# Nanobody substitutions against an HSF-type DNA-binding domain

A lone cysteine, flanked by two tyrosines, sits in the surface that this nanobody was modelled against. The target is an HSF-type DNA-binding domain-containing protein from Brassicaceae, and the sequence may cover just one domain. All structures and verdicts on binding here were computed, and none was tested by experiment.

Target sequence: MLQFNSDLYGVLEDPSLESIISWSKSNKSFVIWDPKELIDRGILAQYCYQDLPMLFRFLRLHGFTKVKGSRHLEFGHKKYFARGHPELMEKLQLEVAEKIKKKA

Starting nanobody: QVQLVESGGGLVQAGDSLRLSCAASGLLSSFNSLGWFRQAPGREREFVASIRVSDGKTYGTDSVKGRFAISRDNAKNTMYLQMNSLKPEDTAVYYCAAMKLDDLGYTTPYWGQGTQVTVSS

Predicted complex (target, then binder):
């Protein structure tokens, strides 16, 4: 199963992508510095996130919110997203799955 | 509901070209993108290239960019991977896939059976 959630962490750790997308200084959020280049280089193409509206919809669905007061395109998660803690992505996936069960 | 059959694999020498075909039976219009993946012995299956169904935009992983080109022929319900300047590290089983993004943001691939590409030095 191809999962953006499991690969988001790896993308953020890749120093060659630092000018496009990276961790913020807080280590609890990430910044998309160059959204056009992120899409055009196909970094997310295998996950079908090949345009910005789709990417932003996925981020919102998974509980990512734009960081309040940031002048950058910066996203964080209240509970399950921090540098150095990749295990939190499993908890994030479980929270999304529970949300879907309740909607059914 | 979709069946995918790859063909066109074989044994070639470094520097050669090869074109893979992926014939589909079933509706491709319900999928978000079509793609090629490959798996070398002892390694995980990896993304090679994709084409977006809605507008035909293509993407390729960095290791094949400029050498491989994905395309499709809607009238024949067939997707292609043109592979130029082949290298021994391109040796793998190549799989085509139809990929569907669900409303949760998860991608589900529907795989073909694979075709072997072997590049000798």
């Amino acid at each position: 199963m191809l999962q953006f959630n499991s690969d988001l962490y790896g993308v953020l750790e890749d120093p060659s992508l630092e000018s496009i997308i990276s961790w913020s200084k807080s280590n609890k959020s990430f910044v998309i510095w160059d959204p056009k280049e992120l899409i055009d280089r196909g970094i997310l193409a295998q996950y079908c996130y090949q345009d910005l509206p789709m990417l932003f919809r996925f981020l919102r669905l998974h509980g990512f919110t734009k960081v309040k007061g940031s002048r950058h395109l910066e996203f964080g998660h209240k509970k399950y997203f921090a540098r150095g803690h990749p295990e939190l992505m499993e908890k994030l996936q479980l929270e999304v799955a529970e949300k879907i069960k309740k909607k059914a | 509901q979709v069946q995918l059959v790859e063909s066109g694999g074989g044994l070639v020498q470094a520097g050669d070209s090869l074109r893979l075909s992926c014939a589909a039976s079933g509706l491709l219009s319900s999928f978000n993108s079509l793609g090629w993946f490959r798996q070398a012995p002892g390694r995980e299956r990896e993304f090679v290239a994709s084409i977006r169904v809605s507008d035909g935009k293509t993407y390729g992983t960095d290791s094949v960019k400029g050498r491989f080109a994905i395309s499709r022929d809607n009238a024949k319900n067939t997707m292609y991977l043109q592979m130029n300047s082949l290298k021994p590290e391109d040796t793998a089983v190549y799989y085509c896939a139809a990929m569907k993004l669900d409303d949760l943001g998860y991608t589900t691939p529907y795989w073909g059976q694979g075709t072997q590409v072997t590049v000798s030095s």

Numbering runs sequentially along each chain and follows no antibody scheme. In the starting model, the binder's CDR3 lay across the target's Tyr47, Cys48 and Tyr49 and reached His62 and Ile100, while CDR2 met the target's Gln50. A script chose the substitutions, and each step was built on and compared with the best design so far.

## Step 1: L101Y and L104V

L101Y with L104V, both in CDR3, was predicted to bind worse. The binder's Leu101 had rested against the target's Cys48, Tyr49 and Met54. Leu104 had touched Ile100 and made a backbone hydrogen bond to His62. The variant could not be placed reliably, so neither substitution could be singled out.

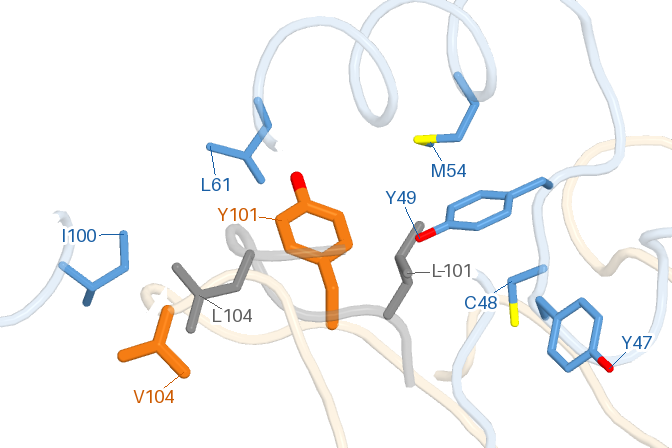
L101Y and L104V laid onto the earlier pose, with old side chains gray, new ones orange, and target residues including Cys48, Met54 and Ile100 blue. Throughout, dashed lines are the polar contacts of just the one model drawn; some don't hold up in repeat predictions, and the text doesn't count them.

## Step 2: L101Y

L101Y alone was also disfavored by the calculation. Again no dependable pose emerged, so this substitution was enough to unsettle the model. A rigid, hydroxyl-bearing ring may fit poorly where leucine met the target's Cys48, Tyr49 and Met54.

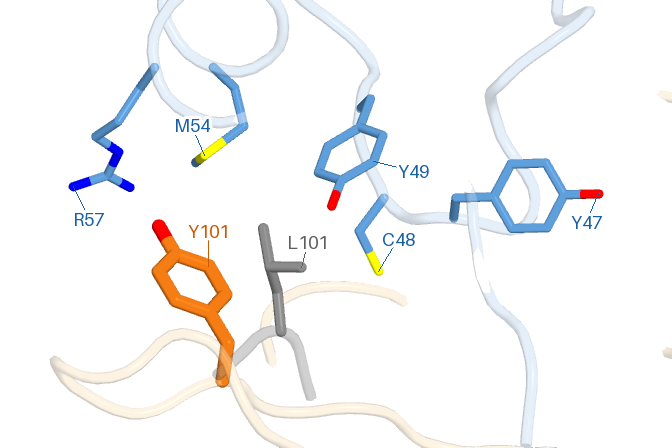
L101Y laid onto the earlier pose beside the target's Cys48, Tyr49 and Met54.

## Step 3: R52V and L104G

R52V in CDR2, paired with L104G, was predicted to weaken binding. The binder's Arg52 had lain against the target's Gln50, hydrogen-bonded to its backbone and formed a salt bridge with Asp51. Valine cannot make those polar interactions, and glycine has no side chain to offer Ile100. Either loss could have mattered, but the pose was too uncertain to tell.

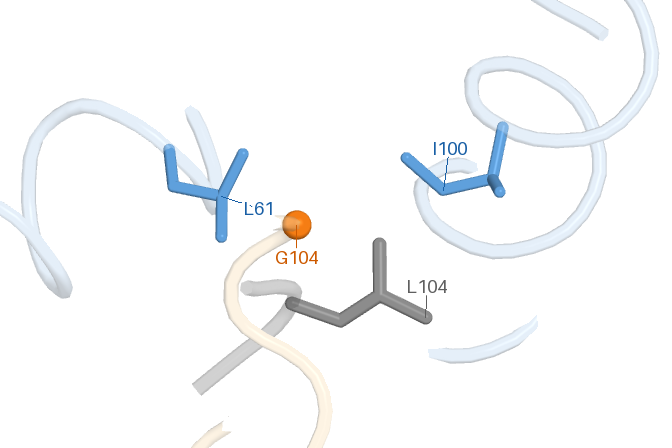
L104G laid onto the earlier pose near the target's Leu61 and Ile100.

## Step 4: L101T and D103Q

The CDR3 pair L101T and D103Q was computed to be unfavorable. The binder's Asp103 had only grazed the target's Leu61, whereas Leu101 had covered a largely nonpolar patch. Threonine, shorter and more polar, might cover it less well, though there was no trustworthy pose to inspect. The starting nanobody remained the best design so far.

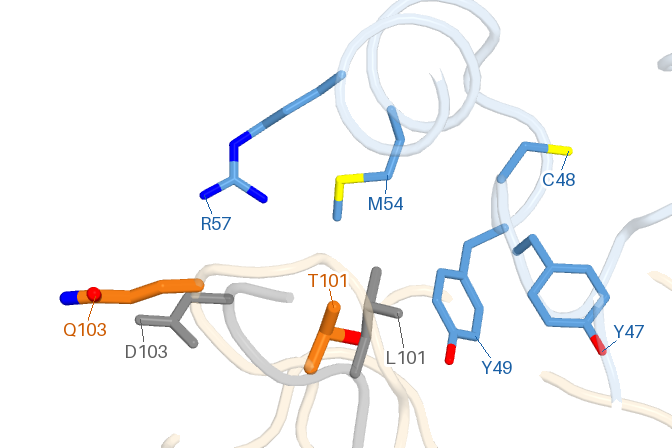
L101T and D103Q with the target's Cys48, Tyr49, Met54 and Arg57.

## Step 5: K100R and P109Y

K100R with P109Y, both in CDR3, was predicted to bind better. Neither original residue had held a stable contact with the target, and the new Arg100 made none either. Tyr109, however, leaned on the target's Gln3 and hydrogen-bonded to the backbone of Gln46, while the binder's Thr107 gained a backbone hydrogen bond to Gln3.

Tyrosine's reach and hydroxyl offer a plausible explanation, although it was not tested separately. Both substitutions were carried forward.

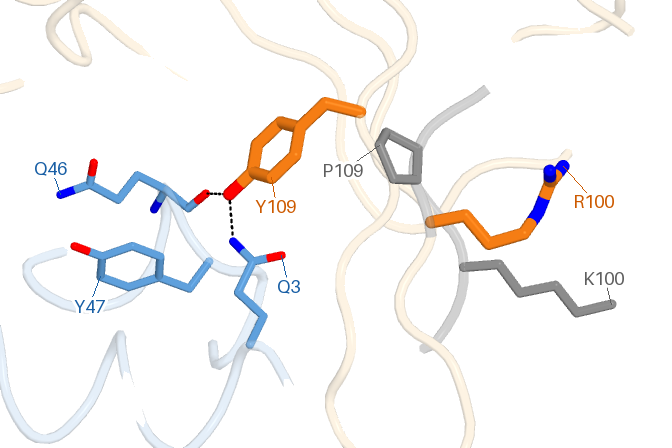
P109Y and K100R with the target's Gln3, Gln46 and Tyr47.

## Step 6: D102L and L104E

The calculation disfavored D102L with L104E. Binder position 102 merely brushed the target's Phe58 as either residue. Glu104 kept the backbone hydrogen bond to His62 and the contact with Ile100, but lost leucine's packing against Leu61. A carboxylate probably suits these nonpolar neighbours poorly. The binder's framework Phe47 gained a contact with Ala45, but the pair was dropped.

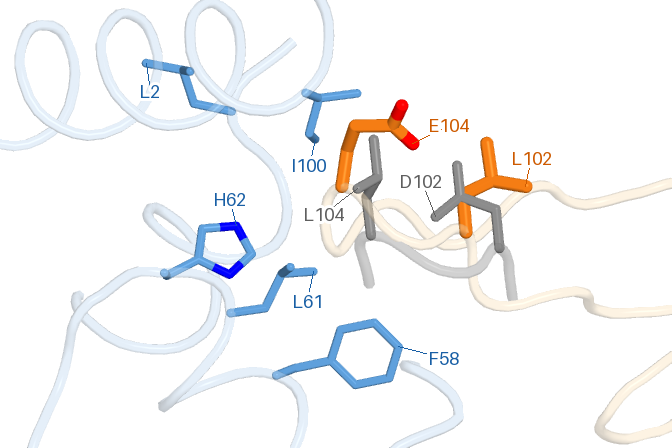
L104E and D102L with the target's Phe58, Leu61, His62 and Ile100.

## Step 7: M99S and G105K

M99S with G105K, both in CDR3, was predicted to bind far worse. The binder's Met99 had made only glancing contact with the target's Gln46 and Cys48, while the backbone of Gly105 had hydrogen-bonded to Tyr49. No credible pose was found. A backbone lying so close to the target may leave no room for lysine, though M99S could also have contributed.

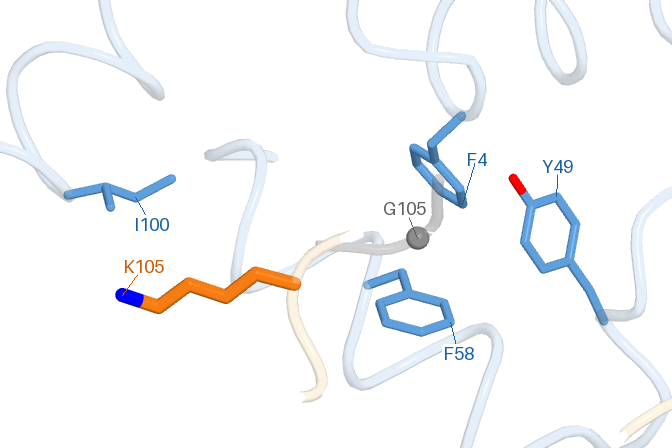
G105K laid onto the earlier pose among the target's Phe4, Tyr49, Phe58 and Ile100.

## Step 8: L104W

L104W was predicted to strengthen binding. Tryptophan preserved leucine's contacts with the target's Leu61 and Ile100 and the backbone hydrogen bond to His62, and extended to Lys99 and Lys103. Its broad ring presumably covers more of this helical surface, where lysines also offer nonpolar carbon chains.

Elsewhere, the binder's Asn32 gained contact with Cys48 and a backbone hydrogen bond to Gln50, and Phe37 picked up Leu2. The binder lost its Asp62 salt bridge to Arg41, along with the packing of Tyr59 on Gln50 and Leu101 on Phe58. Trp104 was kept.

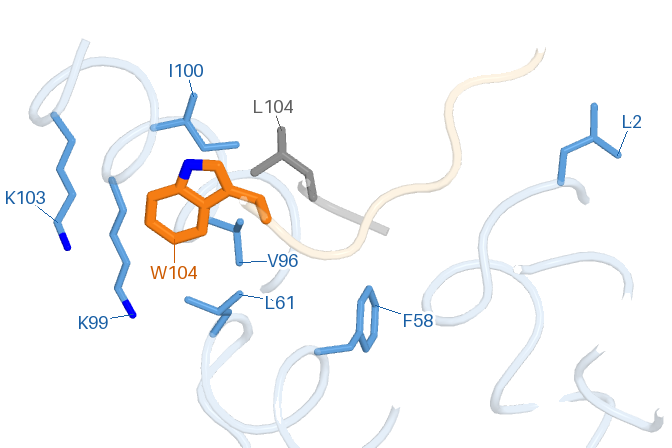
L104W with the target's Leu61, Lys99, Ile100 and Lys103.

## Step 9: R52S and Y106L

R52S in CDR2 with Y106L in CDR3 was computed to be favorable. The binder's Ser52 gave up arginine's packing against the target's Gln50 but still hydrogen-bonded to that residue. Leu106 retained tyrosine's contacts with Gln3 and His62, and exchanged Val96 for Asn5 and Phe58.

A compact nonpolar side chain may settle better against Phe58, and serine seemed sufficient to engage Gln50. The credit could not be divided, and both entered the best design so far.

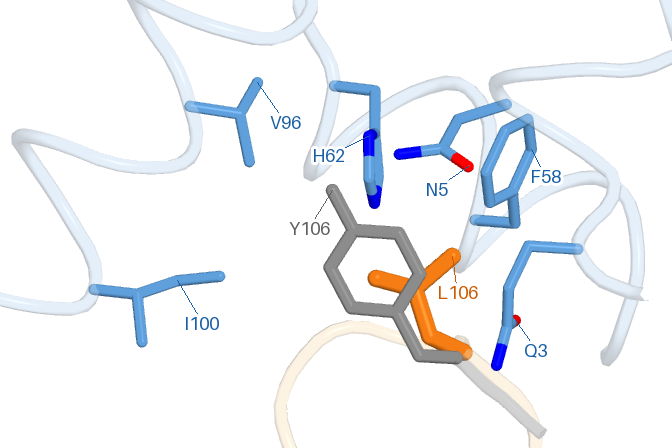
Y106L with the target's Gln3, Asn5, Phe58, His62 and Val96.

## Step 10: W104L and L106Y

W104L with L106Y, restoring two starting residues, was strongly disfavored by the calculation. The binder's Leu104 held on to the target's His62 and Ile100 but no longer covered Leu61, Lys99 or Lys103. Tyr106 met Phe4 and His62, losing Gln3, Asn5 and Phe58.

The binder's Leu101 regained Phe58, but Phe37 lost Leu2, and the backbone hydrogen bonds of Asn32 to Gln50 and Asp103 to Arg57 disappeared. This supported having the larger side chain at 104 and the smaller at 106, without isolating either.

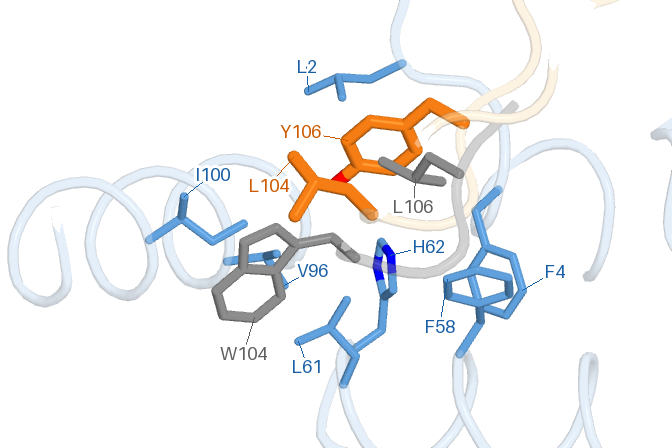
W104L and L106Y with the target's Phe4, Phe58, Leu61, His62 and Ile100.

## Step 11: T107Y

T107Y in CDR3 was predicted to weaken binding sharply. The binder's Thr107 had linked two target segments, hydrogen-bonding through its own backbone to Gln3 and also bonding to the backbone of Tyr47. The variant had no reliable pose. Tyrosine carries a hydroxyl too, but much farther out, on a ring that probably crowds this spot.

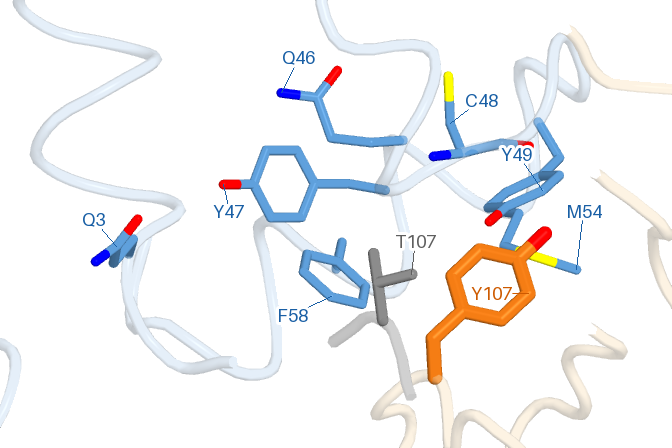
T107Y with the target's Gln3, Tyr47, Cys48 and Tyr49.

## Step 12: L101E and L106H

L101E with L106H was computed to be highly unfavorable. Between them, the two binder leucines had covered the target's Cys48, Tyr49, Met54, Gln3, Asn5, Phe58 and His62. The variant's placement was too uncertain to give new contacts. Burying charged or polar groups costs them their interactions with water, which could explain a penalty at either position.

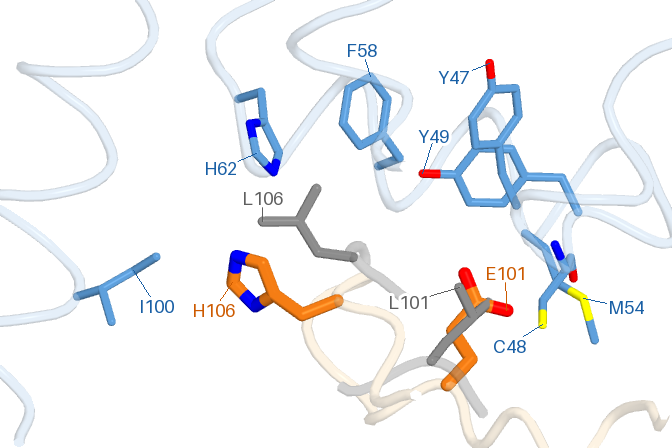
L106H and L101E laid onto the earlier pose near the target's Tyr49, Met54, Phe58 and His62.

## Step 13: Y109K

With Y109K, the nanobody was predicted to bind much worse. By now the binder's Tyr109 rested on the target's Leu2 and hydrogen-bonded to the backbones of Leu2 and Gln46. Lysine only skimmed Gln46, the pose moved, and the binder's Leu106 lost Asn5. The tyrosine seems to brace the target's N-terminus in a way that a flexible, charged chain could not.

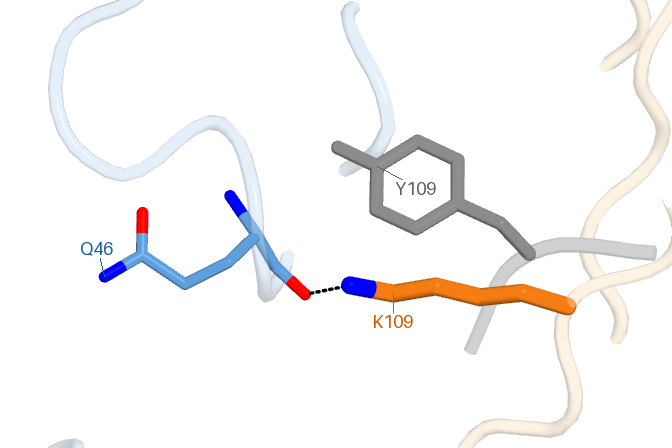
Y109K near the target's Gln46, with the old binder laid onto the new pose.

## Step 14: L101M and D103S

The calculation heavily disfavored L101M with D103S. The binder's Met101 met the same target residues as leucine had: Cys48, Tyr49 and Met54. Ser103 lost the backbone hydrogen bond to Arg57 and scarcely reached Leu61, and the binder's Asn32 let go of Cys48 and Gln50. Serine has the same backbone groups as aspartate, so the loop may have shifted, but the contacts did not reveal which substitution was responsible.

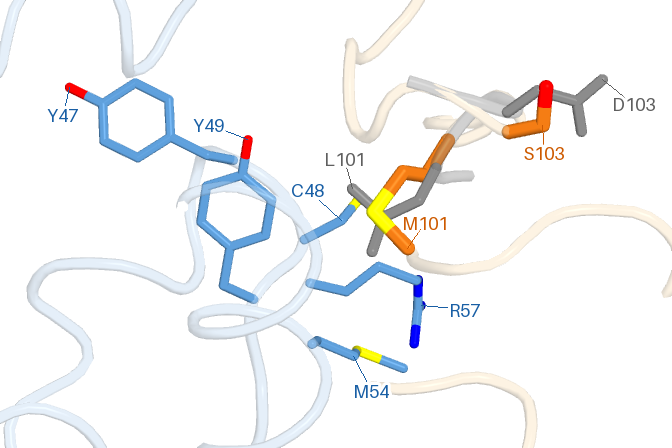
L101M and D103S with the target's Cys48, Tyr49, Met54 and Arg57.

## Step 15: D102L and G105A

D102L with G105A was predicted to weaken binding greatly. Binder position 102 went from a faint contact with the target's Arg57 to no lasting contact. Ala105 touched Ile100 but lost glycine's backbone hydrogen bond to Tyr49. The binder's Tyr59 regained Gln50, yet the backbone bonds of Asn32 to Gln50, Asp103 to Arg57 and Trp104 to His62 all vanished.

Even a methyl group at 105 may displace the loop, consistent with step 7. However, D102L was also present in the disfavored step 6 and could not be ruled out.

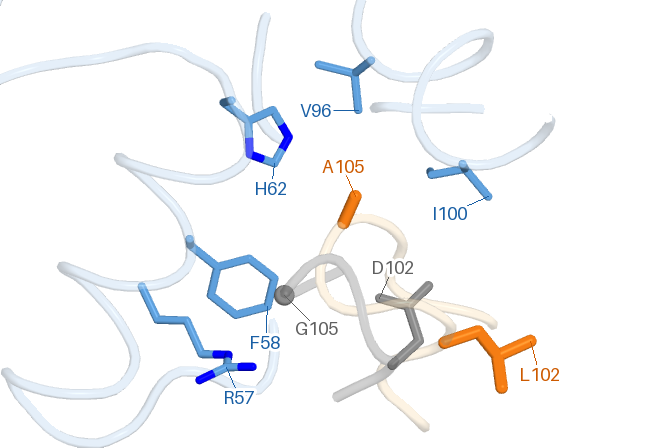
G105A and D102L with the target's Arg57, Phe58, His62 and Ile100.

## Step 16: D103E

D103E left predicted binding essentially unchanged. Glutamate kept the negative charge and the backbone hydrogen bond to the target's Arg57, so the extra length apparently mattered little. The binder's Asp103 was retained.

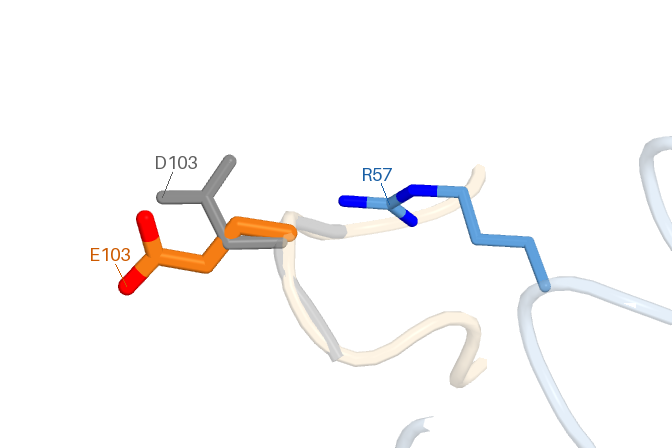
D103E beside the target's Arg57.

## The resulting design

The best design overall came from step 9 and carried R52S, K100R, L104W, Y106L and P109Y. It was predicted to bind far better than the starting nanobody, with a confidently modelled interface.

Final nanobody: QVQLVESGGGLVQAGDSLRLSCAASGLLSSFNSLGWFRQAPGREREFVASISVSDGKTYGTDSVKGRFAISRDNAKNTMYLQMNSLKPEDTAVYYCAAMRLDDWGLTTYYWGQGTQVTVSS

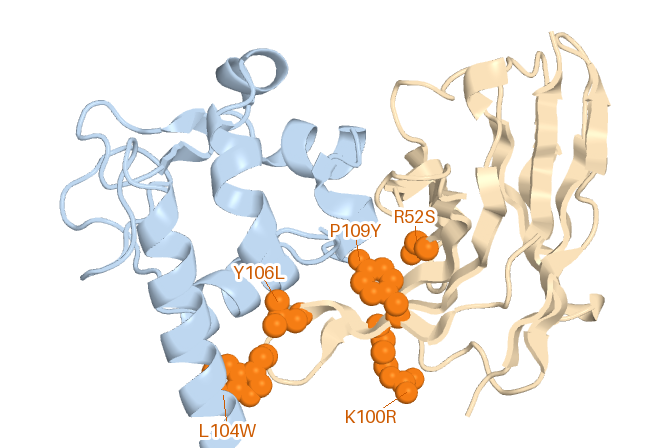
The final complex, with the target pale blue, the binder pale orange and side chains that differ from the start as orange spheres.

## What this target wants from a binder

The predictions favor a CDR3 that combines shaped nonpolar side chains with close backbone contact. On the binder, that means leucine at 101 against the target's Cys48, Tyr49 and Met54, and tryptophan at 104 across Leu61, Lys99, Ile100 and Lys103. Leucine at 106, beside Phe58 and His62, was favored together with a small polar serine at 52 facing Gln50.

The models also favor a small hydroxyl-bearing residue at binder position 107 and tyrosine at 109, tying the target's N-terminus to Gln46 and Tyr47. Glycine appears safest at 105, and either acidic residue served at 103. Around this core, the binder's Asn32 and Ser33 hydrogen-bonded to Gln50, and its framework Phe37, Phe47 and Trp111 covered Leu2 and Gln46.

The clearest things to avoid, on the evidence of single substitutions, are tyrosine at binder position 101 or 107 and lysine at 109. Paired substitutions suggest, less firmly, avoiding polar or charged residues at 101 and 106, small or acidic ones at 104, and any side chain at 105.